The target is a hydrogenase maturation protease from Methanomicrobiales.

Target sequence: MADKKTRIIACGNPLMGNDGVGPAVLDCLLADHPDLDAVEGGLGGLGLLPLIEDYDRVIIIDAMTGYGRKGDVRIFREPPDSRFFPMSLHDIGVVEALAVAKEIGYTTEVIIIAVEGGVIDTFGDTLDPEVRAVVPRVCRMVLEEWEKG

Starting nanobody, numbered sequentially along the chain: QVQLVESGGGSVQAGGSLRLSCAASGSTDGIELMGWFRQAPGKEREGVAALDLGEDILYYADSVKGRFTVSLDNAKNTVYLQMNSLKPEDTALYYCAALGYSLDEDGTPRPEIYWGQGTQVTVSA

Co-folded model of the target and the binder:
């Protein structure tokens, strides 16, 4: 291939509190870079497979639960093993889908940028202040990772 | 496109009951979640109750748990909010909301949030 094809995929439910952090970062990305290949991934699961199958590299933005304070950010350069990295039900769906992709022969490089959202059990269309405050920094982190490809 | 039309708002005395309805029409097959938000004057909008249609999970704000019940009539594409034991602090404009997903031309999910116009609930002491 002459060029690496990279896509950004933002997962999360915008009506479930801090699970909306992925969509919020996507809005931030597209506000300044409207031509960027950055799309909604929905709630994860096997629906991710069509979004990644033709790409050399994907950057997934997702929420995580139980790994620190709200708004903490981690980068995973390989999909985490679910046995050693318990994530929300939403995040488990992403990890499961990535395992299936590997099983059926996809060679896509996957980078996950995860934001700690705390316990996600609140119906609401806003982010907690601690999570909202990191959206601009996560947006920049995603752009930096995108530029490395 | 999905249209949401609320009805059932009104004035009641504390301790009373009301039932709100939200009728959905249009392209409703992609709706994954329906629910109710409310906003009192000078306050931020807050989620009240919702039904996750894919998981059959119900969500309730702590302030309404045990008093409000959300339910769905699939035959009428209508979500209800039964509000019992109403308190003056339940006074607000109540909005129906729905989250739907459709696929664009290349199979990418496109989430849309649909809002009704709102229906007023007033609870007097």
């Amino acid at each position: 291939m002459a060029d690496k094809k990279t896509r950004i995929i933002a997962c999360g439910n915008p009506l479930m509190g801090n699970d909306g952090v992925g969509p919020a970062v996507l809005d931030c990305l597209l506000a300044d870079h409207p031509d960027l290949d950055a799309v909604e991934g929905g709630l994860g699961g096997l629906g991710l497979l069509p979004l990644i199958e033709d790409y050399d590299r994907v950057i997934i933005i997702d929420a995580m639960t139980g790994y620190g304070r709200k708004g903490d950010v981690r980068i995973f350069r390989e999909p985490p093993d679910s046995r050693f990295f318990p994530m929300s039900l939403h995040d488990i769906g992403v990890v499961e889908a990535l395992a299936v992709a590997k099983e059926i022969g996809y060679t896509t490089e996957v980078i996950i940028i995860a934001v700690e959202g705390g316990v996600i059990d609140t119906f609401g269309d806003t982010l907690d202040p601690e999570v909202r405050a990191v959206v601009p920094r996560v947006c920049r982190m995603v752009l930096e990772e995108w530029e490395k490809g | 496109q999905v249209q949401l039309v609320e009805s059932g708002g009104g004035s009641v005395q504390a301790g009373g009951s009301l039932r709100l309805s939200c009728a959905a029409s249009g392209s409703t097959d992609g709706i994954e979640l329906m629910g109710w938000f409310r906003q009192a004057p000078g306050k931020e909008r807050e989620g009240v109750a919702a039904l996750d249609l894919g998981e059959d999970i119900l969500y309730y704000a702590d302030s309404v748990k045990g008093r409000f019940t959300v339910s769905l009539d699939n035959a009428k594409n209508t979500v209800y909010l039964q509000m019992n034991s109403l308190k003056p602090e339940d006074t607000a404009l109540y909005y129906c909301a729905a989250l739907g997903y459709s696929l664009d031309e290349d199979g990418t999910p496109r989430p849309e949030i649909y809002w009704g116009q709102g229906t007023q609930v007033t609870v007097s002491a």

Every structure and binding outcome described here is computed rather than measured.

The first candidate carries P111Q in CDR3, where proline rests against target E40. The variant is predicted to outperform the starting design in binding and becomes the working design. Glutamine keeps that contact and hydrogen-bonds to the backbone of target G12, while its own backbone bonds to E40. Proline has no amide hydrogen to donate, so these bonds plausibly explain the gain, although binder L99 loses contact with target L15.

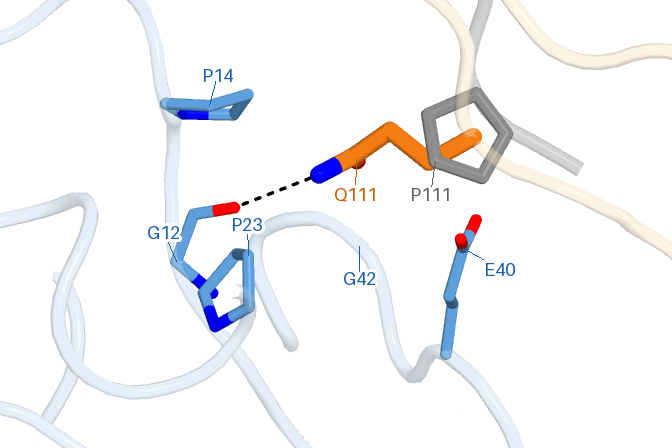
P111Q near target G12, E40 and G42, with the old side chain gray, the new one orange and target residues blue. These views use one predicted model apiece and draw its polar contacts as dashes; some don't hold up in repeat predictions, and the text doesn't count them.

E55I in CDR2 is paired with Y101Q in CDR3, replacing a glutamate that grazes target L89 and a tyrosine lying against target G42. Introducing them increases predicted affinity, and both are kept. Isoleucine settles against target H90, whereas glutamine only brushes G42. Added nonpolar contact may help, but the two contributions cannot be separated.

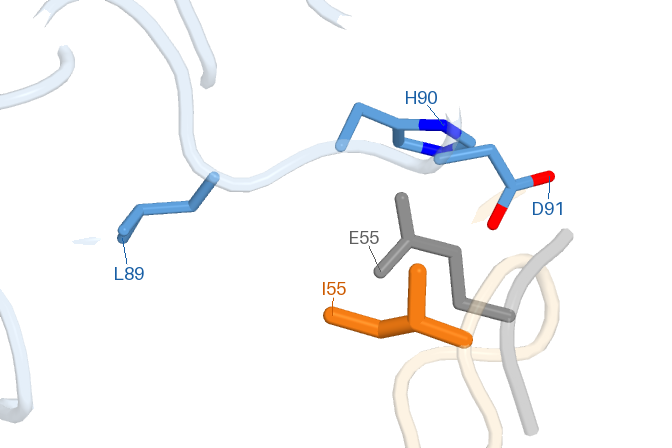
E55I beside target L89, H90 and D91.

E32D and G35L both alter CDR1, where glutamate contacts target L43 and glycine lightly touches target F123. For this pair, predicted binding is far lower, and neither is retained. The complex cannot be modelled with confidence, so new contacts are unknown. Leucine may crowd a space suited to glycine, or the shorter aspartate may fail to reach L43.

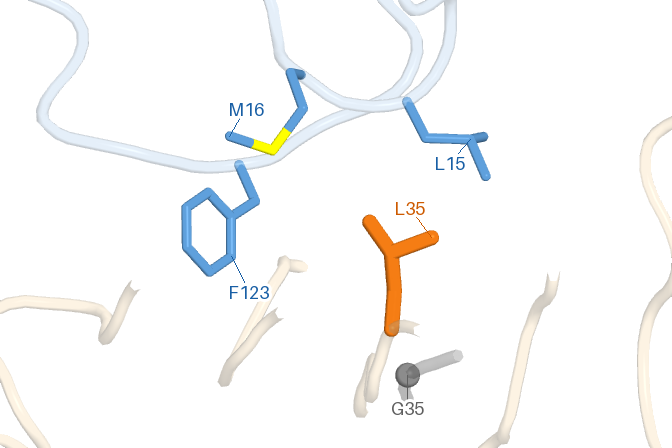
G35L with target L15, M16 and F123.

I55M replaces the CDR2 isoleucine lying against target H90. The modelling suggests a binder about as potent as the working design, which keeps isoleucine. Methionine leans on target L89 instead, apparently trading one nonpolar contact for a comparable one.

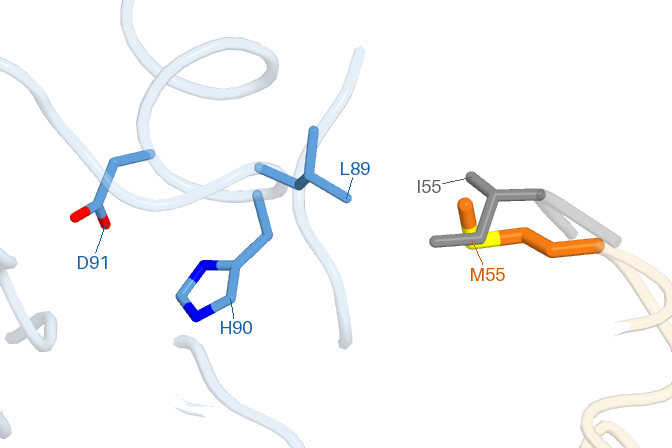
I55M near target L89, H90 and D91.

Y59S in CDR2 and T108G in CDR3 remove side chains that contact target M16 and V39, respectively. The variant underperforms the working design in predicted binding and is set aside. Serine only skims target D121 and F123, and glycine makes no lasting contact. Lost packing at either site could be responsible.

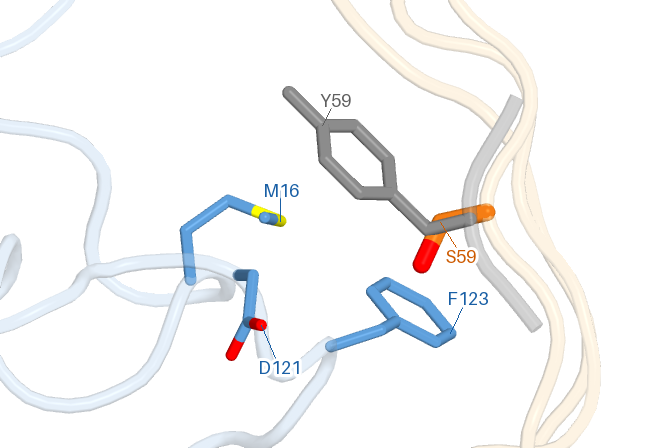
Y59S with target M16, D121 and F123.

The next candidate combines D52T and Q111R. In CDR2, D52 grazes target H90; in CDR3, Q111 hydrogen-bonds to target G12 and E40 and lies against G42. These mutations sharply decrease predicted affinity and are dropped. Threonine disengages from the target. Arginine bonds to the backbones of G12 and G42 and forms a salt bridge with E40, but the bond from its own backbone to E40 is gone. That loss, or the removal of aspartate, may outweigh the new charge pairing.

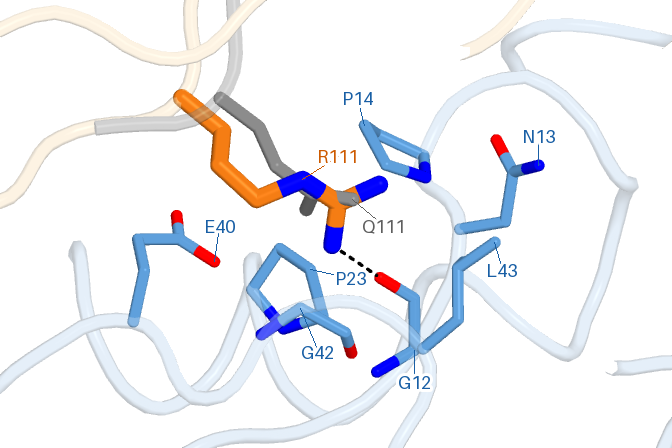
Q111R among target G12, E40, G42 and L43.

L33M changes a CDR1 leucine nestled against target L15, M16 and F123, while P109I changes a CDR3 proline with only slight contact to target E40 and L51. Here computed binding is higher, and both join the working design. Methionine retains M16 and F123, and isoleucine packs against target G41 and L51. Binder Q101 gains a hydrogen bond to the backbone of target L43, and binder T108 shifts from V39 to L51. A better-seated CDR3 is a plausible explanation, though methionine may also contribute.

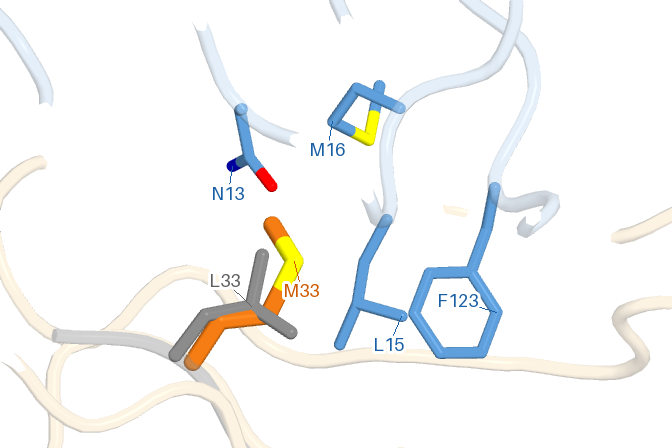
L33M beside target L15, M16 and F123.

Y59P replaces the CDR2 tyrosine spanning target M16 and D121, and A98S replaces a CDR3 alanine at the edge of target L15. Together they are expected to make the binder less potent, so the working design stands. Proline keeps only D121, and serine remains marginal to L15. As with Y59S, losing the aromatic ring's contact with M16 is a likely cost, although neither mutation at 59 is tested alone.

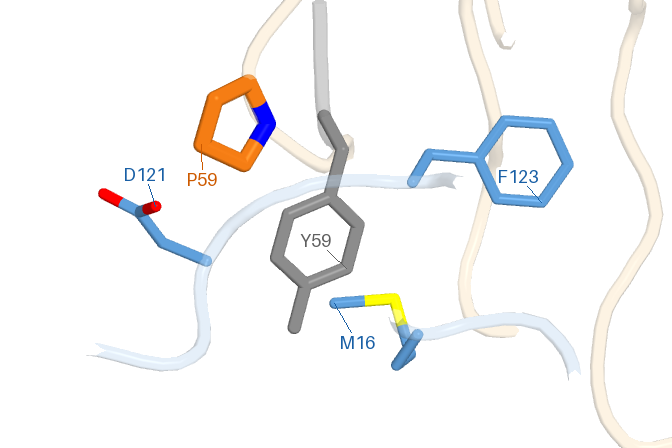
Y59P near target M16, D121 and F123.

G30D alters a CDR1 glycine with no persistent target contact, and T108L alters the CDR3 threonine resting on target L51. This variant's predicted binding surpasses that of the working design, and both mutations are carried forward. Aspartate is likewise unengaged, while leucine only brushes target R7, V39 and L51. These contacts do not explain the gain.

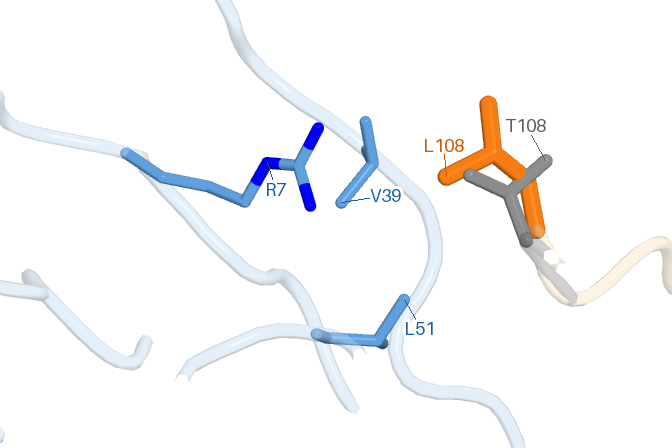
T108L with target R7, V39 and L51.

M33P in CDR1 accompanies A50G in CDR2. Both original residues contact target F123, and methionine also reaches target M16. Introducing the pair reduces computed affinity, and it is not adopted. Proline meets target N13, L15 and F123 but not M16, and glycine hardly reaches F123. Binder Q111 gains packing with target E40, while binder L99 loses target L43. Thinner coverage of the nonpolar surface probably accounts for the decline.

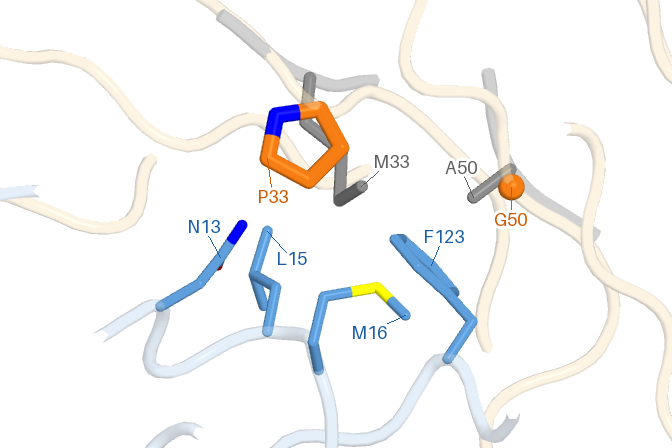
M33P and A50G beside target N13, L15, M16 and F123.

G35L is next combined with L99G, changing the CDR1 glycine near target F123 and the CDR3 leucine that covers target P14, L15 and L43. Predicted binding is much lower, and both are discarded. The new leucine contacts L15, but G99 scarcely does. Binder M33 loses F123, binder Y59 moves from D121 to F123, and binder Q111 gains a hydrogen bond to E40. A bulky residue at 35 appears unable to replace the packing supplied from 99, and may itself disturb the fit.

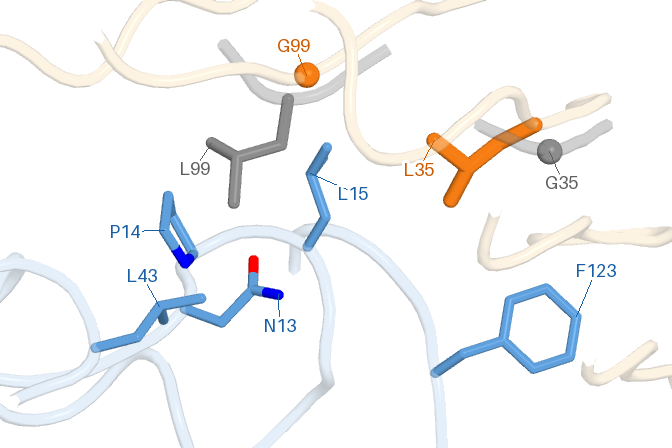
L99G and G35L with target P14, L15, L43 and F123.

D52E and I55P both fall in CDR2, where aspartate now hydrogen-bonds to target H90 and isoleucine skims target L89, H90 and D91. The resulting binder is predicted to be about equally potent, and the working design is unchanged. Neither new residue holds a contact, suggesting that this edge of the interface contributes little. By inference, Q111R becomes the likelier cause of the earlier drop with D52T.

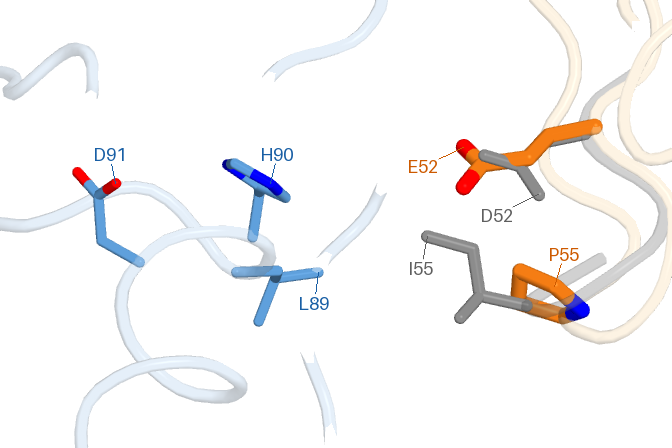
I55P and D52E near target L89, H90 and D91.

M33L restores the starting CDR1 residue in place of the methionine on target M16 and F123, while A50V enlarges the CDR2 alanine on F123. The variant falls far short of the working design in predicted binding and is not kept. Leucine contacts only target L15, and valine takes up M16 and F123. In the binder, G47 gains a backbone hydrogen bond to F123 and W115 meets L15, but F37 loses F123, Y59 loses D121 and L99 loses L15. Since leucine was tolerated earlier, valine may be wedging the surfaces out of register.

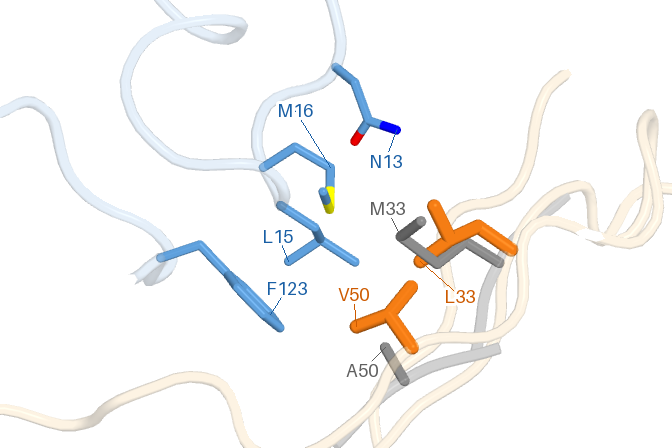
M33L and A50V with target L15, M16 and F123.

A98Y alone replaces the CDR3 alanine bordering target L15. The mutation decreases predicted affinity, so alanine stays. Tyrosine finds no stable target contact, and neighboring binder L99 loses L15. The large ring may disturb the base of CDR3 without offering anything in return.

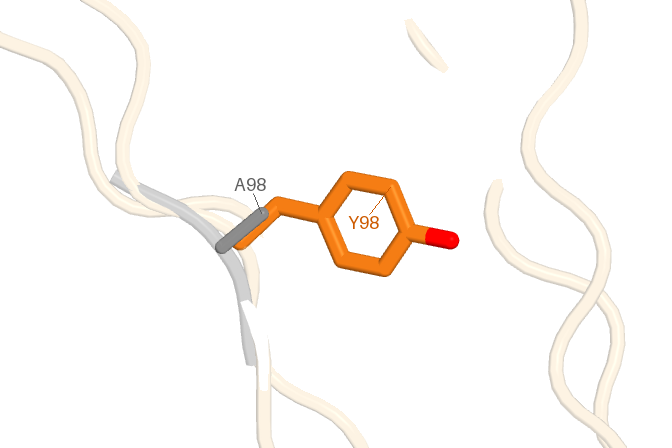
A98Y, with no target residue close enough to be drawn.

G35A and L99F enlarge the CDR1 glycine near target F123 and the CDR3 leucine on target P14, L15 and L43. For this candidate, computed binding is far lower, and neither is adopted. Alanine packs against F123, and phenylalanine adds target N13 to leucine's partners. Binder M33 gains L15 and binder Q111 packs against E40, although binder Y59 loses D121. The added contacts do not explain the drop, but overcrowding could: every candidate that enlarges G35 fares much worse, albeit always alongside another mutation.

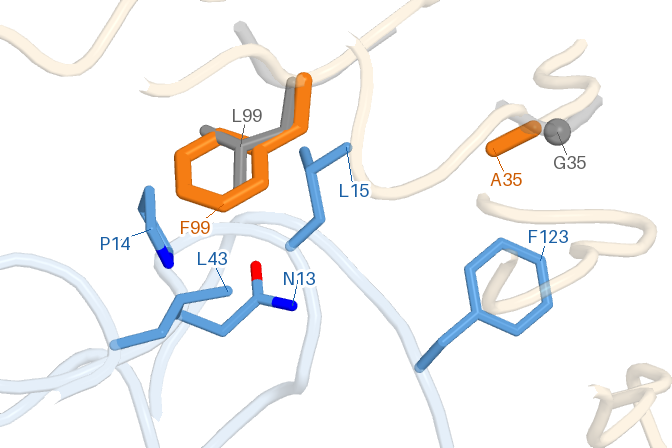
L99F and G35A among target N13, P14, L15, L43 and F123.

The best design overall carries G30D, L33M, E55I, Y101Q, T108L, P109I and P111Q. It is predicted to bind far better than the starting nanobody, with a confidently modelled interface.

Final sequence: QVQLVESGGGSVQAGGSLRLSCAASGSTDDIEMMGWFRQAPGKEREGVAALDLGIDILYYADSVKGRFTVSLDNAKNTVYLQMNSLKPEDTALYYCAALGQSLDEDGLIRQEIYWGQGTQVTVSA

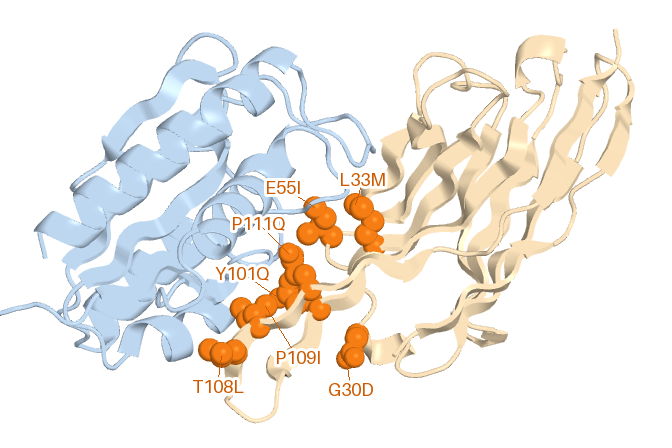
The final complex, with the target pale blue, the binder pale orange and side chains that differ from the start as orange spheres.

The predictions favor a binder that covers the target's nonpolar P14, L15, M16, L43 and F123 with closely fitted side chains. Binder L99 and I113 supply aliphatic packing, M33 a flexible nonpolar chain, and F37 and Y59 aromatic surfaces, while I109 extends coverage to target G41 and L51. Around this patch, neutral glutamines at binder 111 and 101 hydrogen-bond to target G12, E40 and L43, with Q111 the only gain isolated by a single mutation. Framework R45 provides a positive partner for target D125, against which binder W115 also rests. Binder positions 52 and 55 appear more permissive.

The predictions also favor keeping binder G35, A50 and A98 small, and argue against trimming Y59, resizing L99 or placing arginine at 111, though most of this evidence comes from paired mutations. On this surface, extra bulk or extra contacts do not by themselves improve predicted binding.